# Editing a minibinder against a Syntrophothermus FeoA family protein

The starting design was a 72-residue minibinder that laid its second strand alongside a strand of the target, a FeoA family protein from Syntrophothermus. All structures and binding effects here were computed predictions, not measurements.

Target sequence: MSRWKPVVRRGEQTTLDRVRPGTRVRVSGFLGGWRGSERLLKMGIGPGVEVLTVSQYPLKGPVVVRVDESQIALGRGLARKILVERLP

Starting binder: DLFEEFVELMKRYGFDVFYDDGNFVLKASKPNKEALRKVAAEFLRRYRRRSRRSRRAFLIAYFMLLALIAAA

A model of the two together, with the target as the first chain:
Amino acid sequence: MSRWKPVVRRGEQTTLDRVRPGTRVRVSGFLGGWRGSERLLKMGIGPGVEVLTVSQYPLKGPVVVRVDESQIALGRGLARKILVERLP
Amino acid sequence: DLFEEFVELMKRYGFDVFYDDGNFVLKASKPNKEALRKVAAEFLRRYRRRSRRSRRAFLIAYFMLLALIAAA
Repeated sequence: MSRWKPVVRRGEQTTLDRVRPGTRVRVSGFLGGWRGSERLLKMGIGPGVEVLTVSQYPLKGPVVVRVDESQIALGRGLARKILVERLP
Repeated sequence: DLFEEFVELMKRYGFDVFYDDGNFVLKASKPNKEALRKVAAEFLRRYRRRSRRSRRAFLIAYFMLLALIAAA
């Protein structure tokens, strides 16, 4: 059984669903098959946007992030499509 | 249907909601635990008056609400 990739380092990309709570990340893009990007952009999630992960790993429930004064809950399947990079 | 009612309830309380490919996205601008709890309570009340055919959809939406409440 192949092992998952190593823990994300500074500046490394991963998907939002793999980020630990309490981590500041920057959205770098969206993975293929993207159909909802316009709607996420209108909600404040898009390339260049900084978000703080709030909700819980290791539960396989929704991912909650904070952007400015808003909280946004994302289904896990969608969070897997959001590329992020960890901020210092 | 239940999704439409959920969307209507969220919007009525000043929240935004979007559904894509089996996934909800819920946005609470300036989240308020009390307001979110009221939405959850009313959504549960409306679900309990309906056929059980919508149980999966209800559970998905309800857990998303609970996650927002916990984070607020």

Binder Phe24, Leu26, Ala28 and Lys30 made backbone hydrogen bonds with target Gly75, Ala73, Gln71 and Glu69. On one side of this pairing, the binder's strands covered the target helix carrying Arg39 and Met43. Its third helix lay against target Pro62, Val64 and Ala73.

## 1. F18W + V25M + L26K + M64Y

Binder Phe18 and Val25 both touched target Met43, Leu26 paired with target Ala73, and Met64 rested on target Pro62. The mutant gave a large predicted loss. It could not be placed reliably on the target, and no single edit could be blamed.

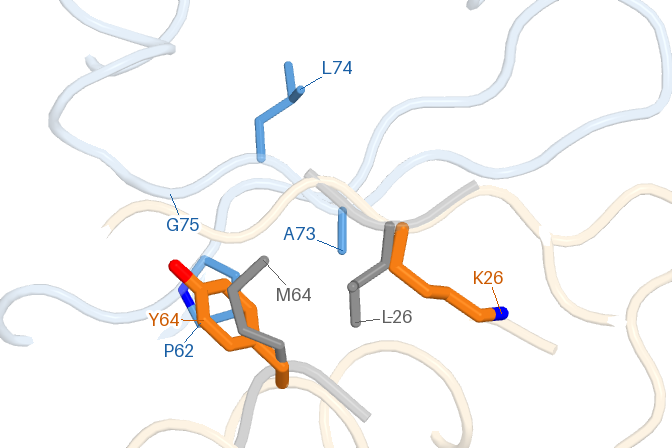
M64Y and L26K near target Pro62, Ala73, Leu74 and Gly75, with old side chains gray, new ones orange and target residues blue. Dashes in these pictures mark polar contacts in a single prediction; the text counts only contacts that most of the models share.

## 2. D16T + N23L

Binder Asp16 leaned on target Met43, while Asn23 touched target Leu78 and hydrogen-bonded to the Gly77 backbone. A large predicted loss followed. Thr16 found no lasting partner, and Leu23 met target Trp34 and Leu78 without the hydrogen bond. Binder Val25 also left target Leu40, suggesting a wider loosening.

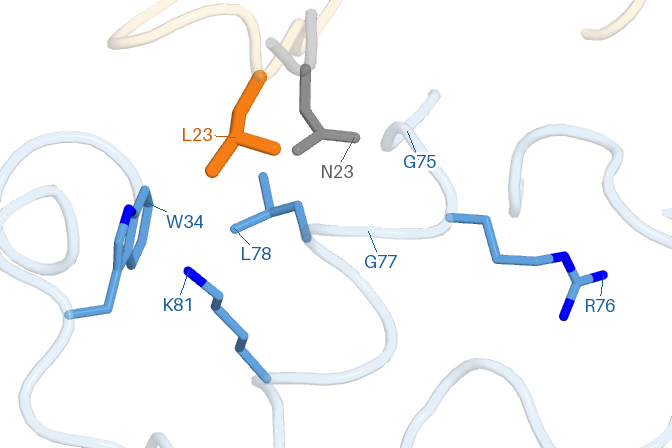
N23L with target Trp34, Gly77 and Leu78.

## 3. N23L

This mutant changed only Asn23, beside target Gly75, Gly77 and Leu78. The result was a predicted loss. Leucine reached target Gly77, Leu78 and Lys81, but its side chain cannot hydrogen-bond, which probably mattered. The steeper drop in mutant 2 suggested that D16T had added a cost there.

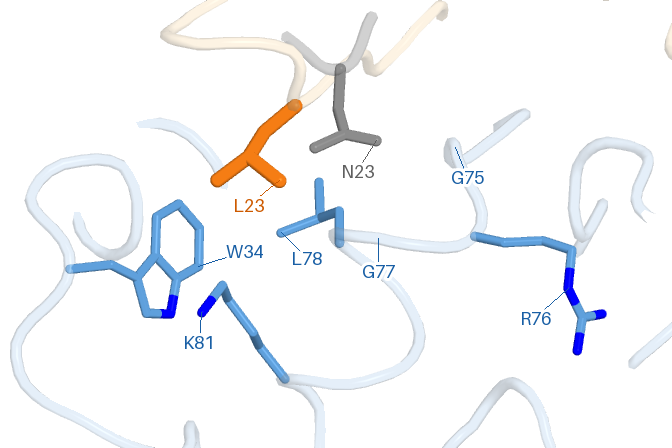
N23L among target Gly75, Gly77, Leu78 and Lys81.

## 4. D16S + F18M + P31V + L68A

Binder Asp16 and Phe18 shared target Met43, and Pro31 and Leu68 shared target Gln71. Replacing all four caused a large predicted loss. No dependable binding mode emerged, perhaps because two separate patches were disturbed at once.

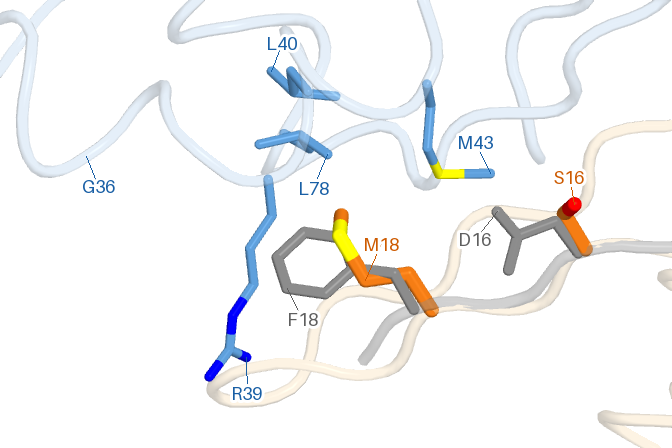
F18M and D16S beside target Gly36, Arg39 and Met43.

## 5. F18W + K27W

Phe18 covered target Gly36, Arg39 and Met43, while Lys27 lay along target Ser70 and Ile72 and hydrogen-bonded to the Met43 backbone. The predicted loss was large. Trp27 bonded to target Ser70 instead, and binder Trp18 and Asp16 both lacked contact with Met43. Two bulky rings may have fitted poorly around that residue.

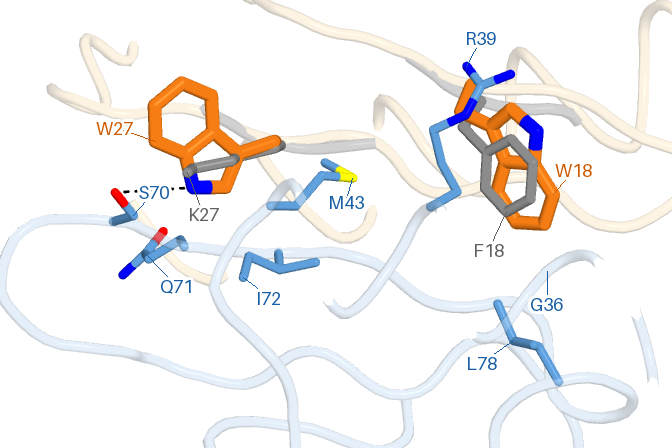
K27W and F18W with target Arg39, Met43, Ser70 and Ile72.

## 6. L26I

Leu26 met target Ala73 through backbone pairing. Isoleucine brought a predicted gain and was carried forward. The pairing persisted and binder Leu68 lost its touch on target Gln71, so the contacts did not explain the gain. Beta-branched residues favor strands, and isoleucine may have steadied this one.

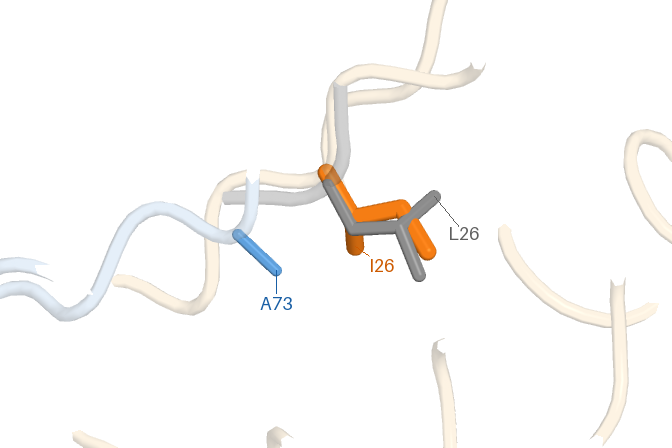
L26I opposite target Ala73.

## 7. S29L + M64L

Ser29 grazed target Glu69 and Ser70, and Met64 covered target Pro62, Ala73 and Leu74. Against the best design so far, this was a predicted loss. Leu64 kept those partners and Leu29 settled against target Glu69. Farther away, binder Asp21 lost its salt bridge to target Lys81 and Asn23 its bond to target Gly77, possibly outweighing the added packing.

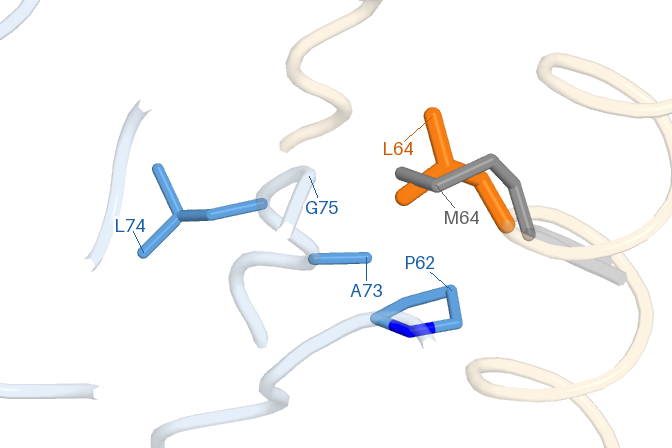
M64L against target Pro62, Ala73 and Leu74.

## 8. D20E + D21S + A28K + L66N

Binder Asp20, Asp21 and Ala28 bonded to target Trp34, Lys81 and Gln71 respectively, while Leu66 skimmed target Tyr57. Together the edits produced a predicted loss. Lys28 preserved the backbone pairing, but Glu20 moved to target Gly36 and Ser21 had no steady partner. Losing the two polar links was a plausible cause.

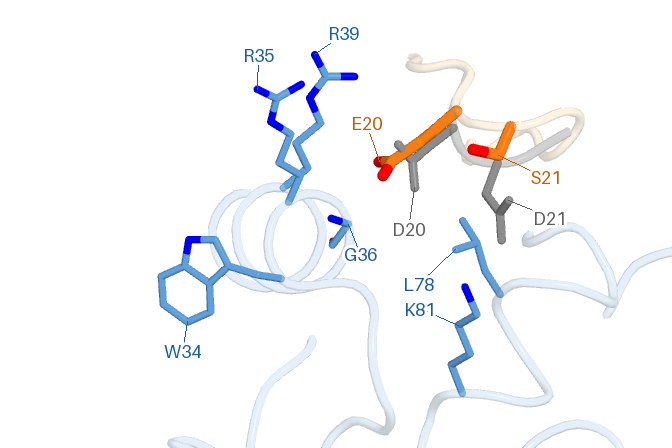
D20E and D21S near target Trp34, Gly36 and Lys81.

## 9. F18E

The Phe18 ring lay on target Arg39 and Met43. Glutamate led to a predicted loss. It kept both contacts and even formed a salt bridge with target Lys42, but the binder's polar links to target Lys81 and Gly77 disappeared. The new charge pair apparently did not make up for them.

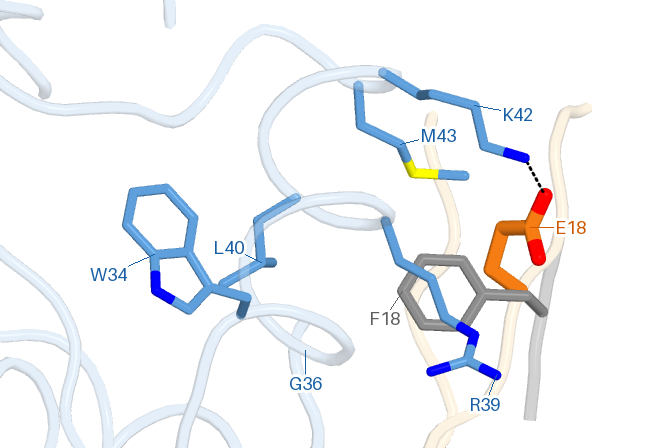
F18E with target Arg39, Lys42 and Met43.

## 10. S29P + F63D

Ser29 only brushed target Glu69 and Ser70, and Phe63 touched target Pro58. This pair yielded a predicted gain, and both edits were kept. Pro29 made a backbone hydrogen bond to target Ser70, while Asp63 lay against target Pro62. Proline may have stiffened the strand's end, though neither edit was tested alone.

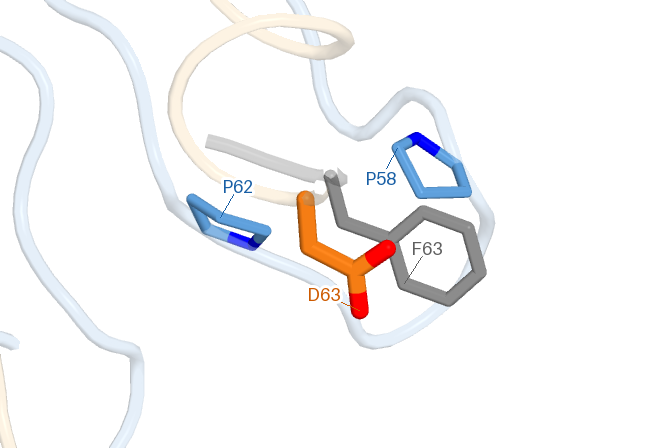
F63D beside target Pro58 and Pro62.

## 11. D21Y + V25M + A28L + A72H

Asp21 paired with target Lys81, Val25 sat among target Leu40, Met43 and Leu74, and both alanines bordered target Gln71. The mutant suffered a large predicted loss. Tyr21 traded the salt bridge for contact with target Arg35, and Met25 extended to target Arg39 and Leu78. Binder Pro31 and Ala71 lost contacts with target Gln71, so the extra bulk may have shifted the binder.

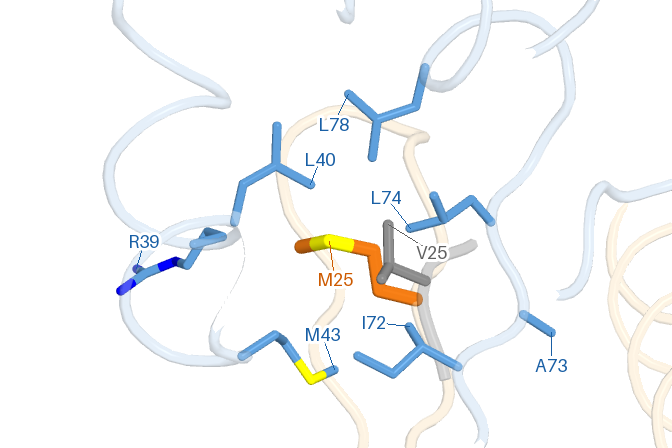
V25M among target Arg39, Leu40, Met43, Leu74 and Leu78.

## 12. F24K + A28Y

Phe24 and Ala28 paired through their backbones with target Gly75 and Gln71. Here there was a large predicted loss. The complex had no reliable arrangement, leaving the cause unclear, although the new side chains could have unsettled the pairing strand.

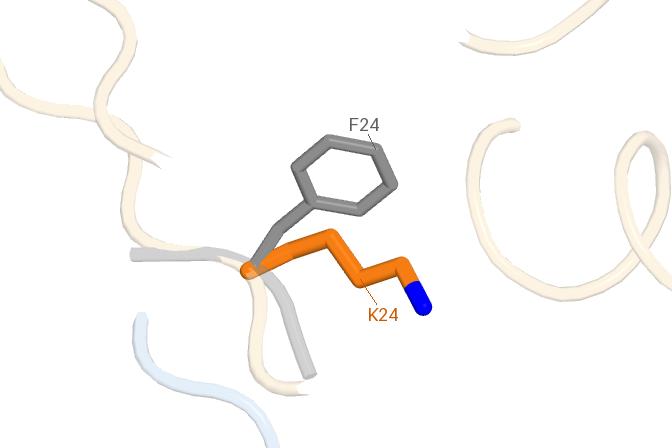
F24K, with no target residue near enough to be drawn.

## 13. V25A + A28V + K30N + I60D

Val25 touched target Leu40, Met43 and Leu74, Ala28 paired with target Gln71, Lys30 by now just grazed target Glu69, and Ile60 had no steady contact. A predicted gain made this the best design so far, with all four edits retained.

Ala25 touched only target Met43, Val28 kept its pairing, Asn30 restored the backbone bond to target Glu69, and Asp60 stayed unengaged. Target Arg39 gained a salt bridge with binder Asp16 and a hydrogen bond with the Val17 backbone. A smaller residue at 25 and a strand-favoring one at 28 may have improved the seating, but their contributions could not be separated.

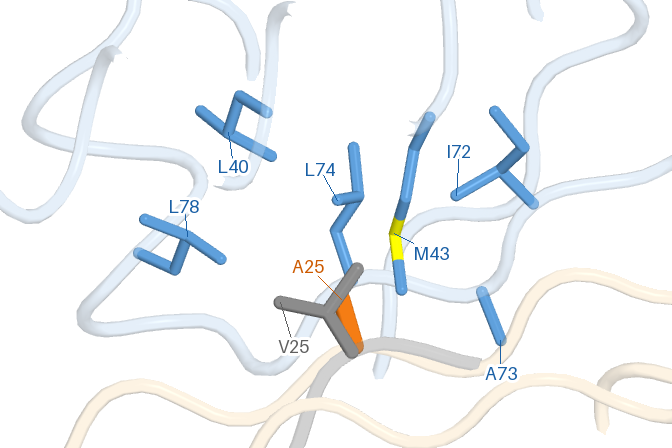
V25A with target Leu40, Met43 and Leu74.

## 14. N23F + P29S + N30D + A67P

Asn23 now hydrogen-bonded to target Lys81, Pro29 skimmed target Ser70, Asn30 paired with target Glu69, and Ala67 touched target Pro62. These edits ended in a large predicted loss. Phe23 spread over target Trp34, Gly77, Leu78 and Lys81 without a hydrogen bond, and Asp30 lost the pairing. Pro67 added target Tyr57 but may have distorted the third helix, whose tip lost contact with target Val64.

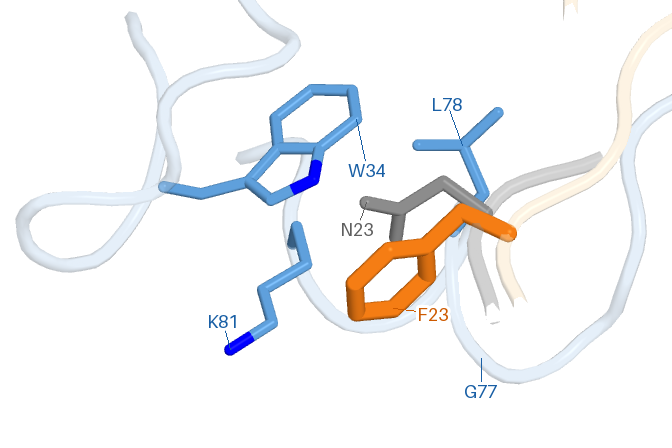
N23F among target Trp34, Gly77, Leu78 and Lys81.

## 15. L68M + A71E

Leu68 rested on target Ala73, and Ala71 on target Val54 and Val64. The outcome was a predicted loss. Met68 added packing with target Gln71, while Glu71 left target Val64 and made a backbone hydrogen bond to target Arg66. Binder Ala67 and Ala72 also lost contacts, suggesting that the longer side chains displaced the helix.

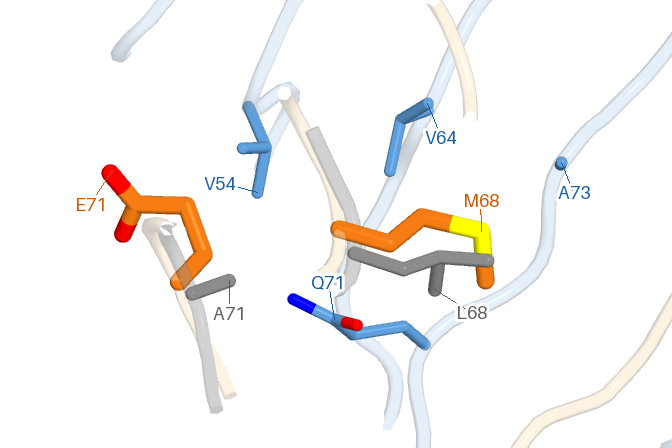
A71E and L68M near target Val54, Val64, Gln71 and Ala73, with the old binder overlaid on the new pose.

## 16. F24L

Phe24 engaged target Gly75 through its backbone. Swapping in leucine gave a predicted loss. The pairing survived, so the contacts offered no explanation. The ring may have supported the binder's own fold, which would also fit mutant 12.

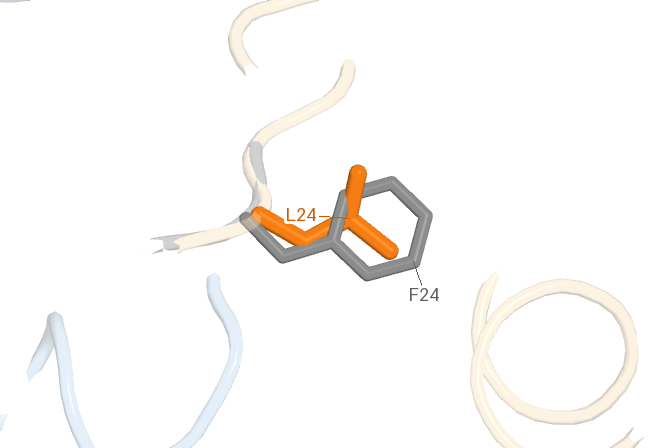
F24L, with no target residue within drawing range.

## 17. F18D + P29H + N30H + M64Y

Phe18 covered target Gly36, Arg39 and Leu78, Pro29 and Asn30 bordered target Glu69, and Met64 lay on target Pro62, Ala73 and Leu74. Predicted binding was essentially unchanged, and the edits were not kept. Asp18 touched only target Arg39, but His29 hydrogen-bonded to target Ser70 and Tyr64 to the backbone of target Gly75. New polar contacts may have offset the reduced packing.

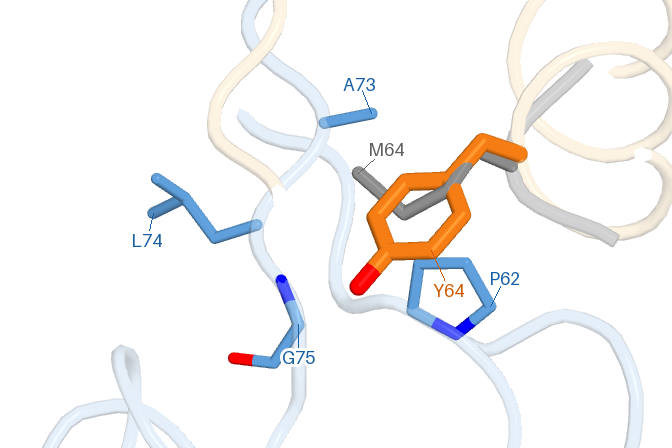
M64Y with target Pro62, Ala73, Leu74 and Gly75.

## The best design and what the predictions favored

Mutant 13 was the best overall, carrying V25A + L26I + A28V + S29P + K30N + I60D + F63D. It showed a large predicted gain over the start, with a confidently modelled interface.

Final binder: DLFEEFVELMKRYGFDVFYDDGNFAIKVPNPNKEALRKVAAEFLRRYRRRSRRSRRAFLDAYDMLLALIAAA

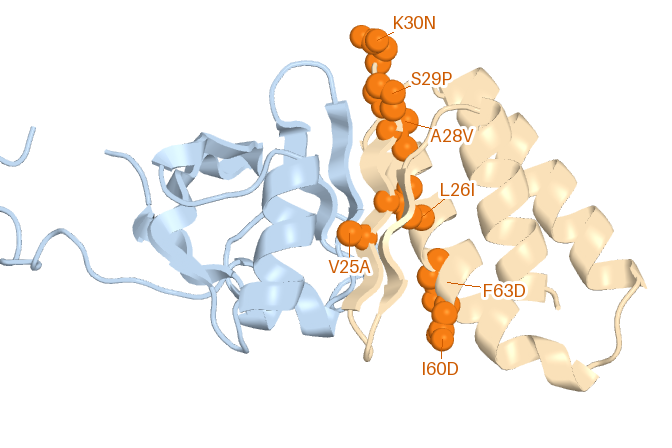
The final complex, with the target pale blue, the binder pale orange and side chains changed from the start as orange spheres.

The predictions favored a binder strand paired with target Gly75, Ala73, Gln71 and Glu69 through positions 24, 26, 28 and 30. Side chains mattered even where the backbone made the contact: single edits supported phenylalanine over leucine at 24 and isoleucine over leucine at 26. Ala25, Val28, Pro29 and Asn30 were supported only in combination.

Around that strand, they favored a hydrogen-bonding asparagine at 23, aspartate at 16 near target Arg39, and lysine at 27 against target Met43. Phenylalanine beat glutamate at 18, although aspartate was tolerated alongside other edits. Binder Met64, Ala67, Leu68 and Ala71 supplied a compact nonpolar face for target Pro62, Ala73, Val54 and Val64.

They disfavored hydrophobic replacements at 23, along with combinations that put lysine at 24, 26 or 28, added bulk at 25 or 27, or placed proline or longer side chains near the end of the third helix.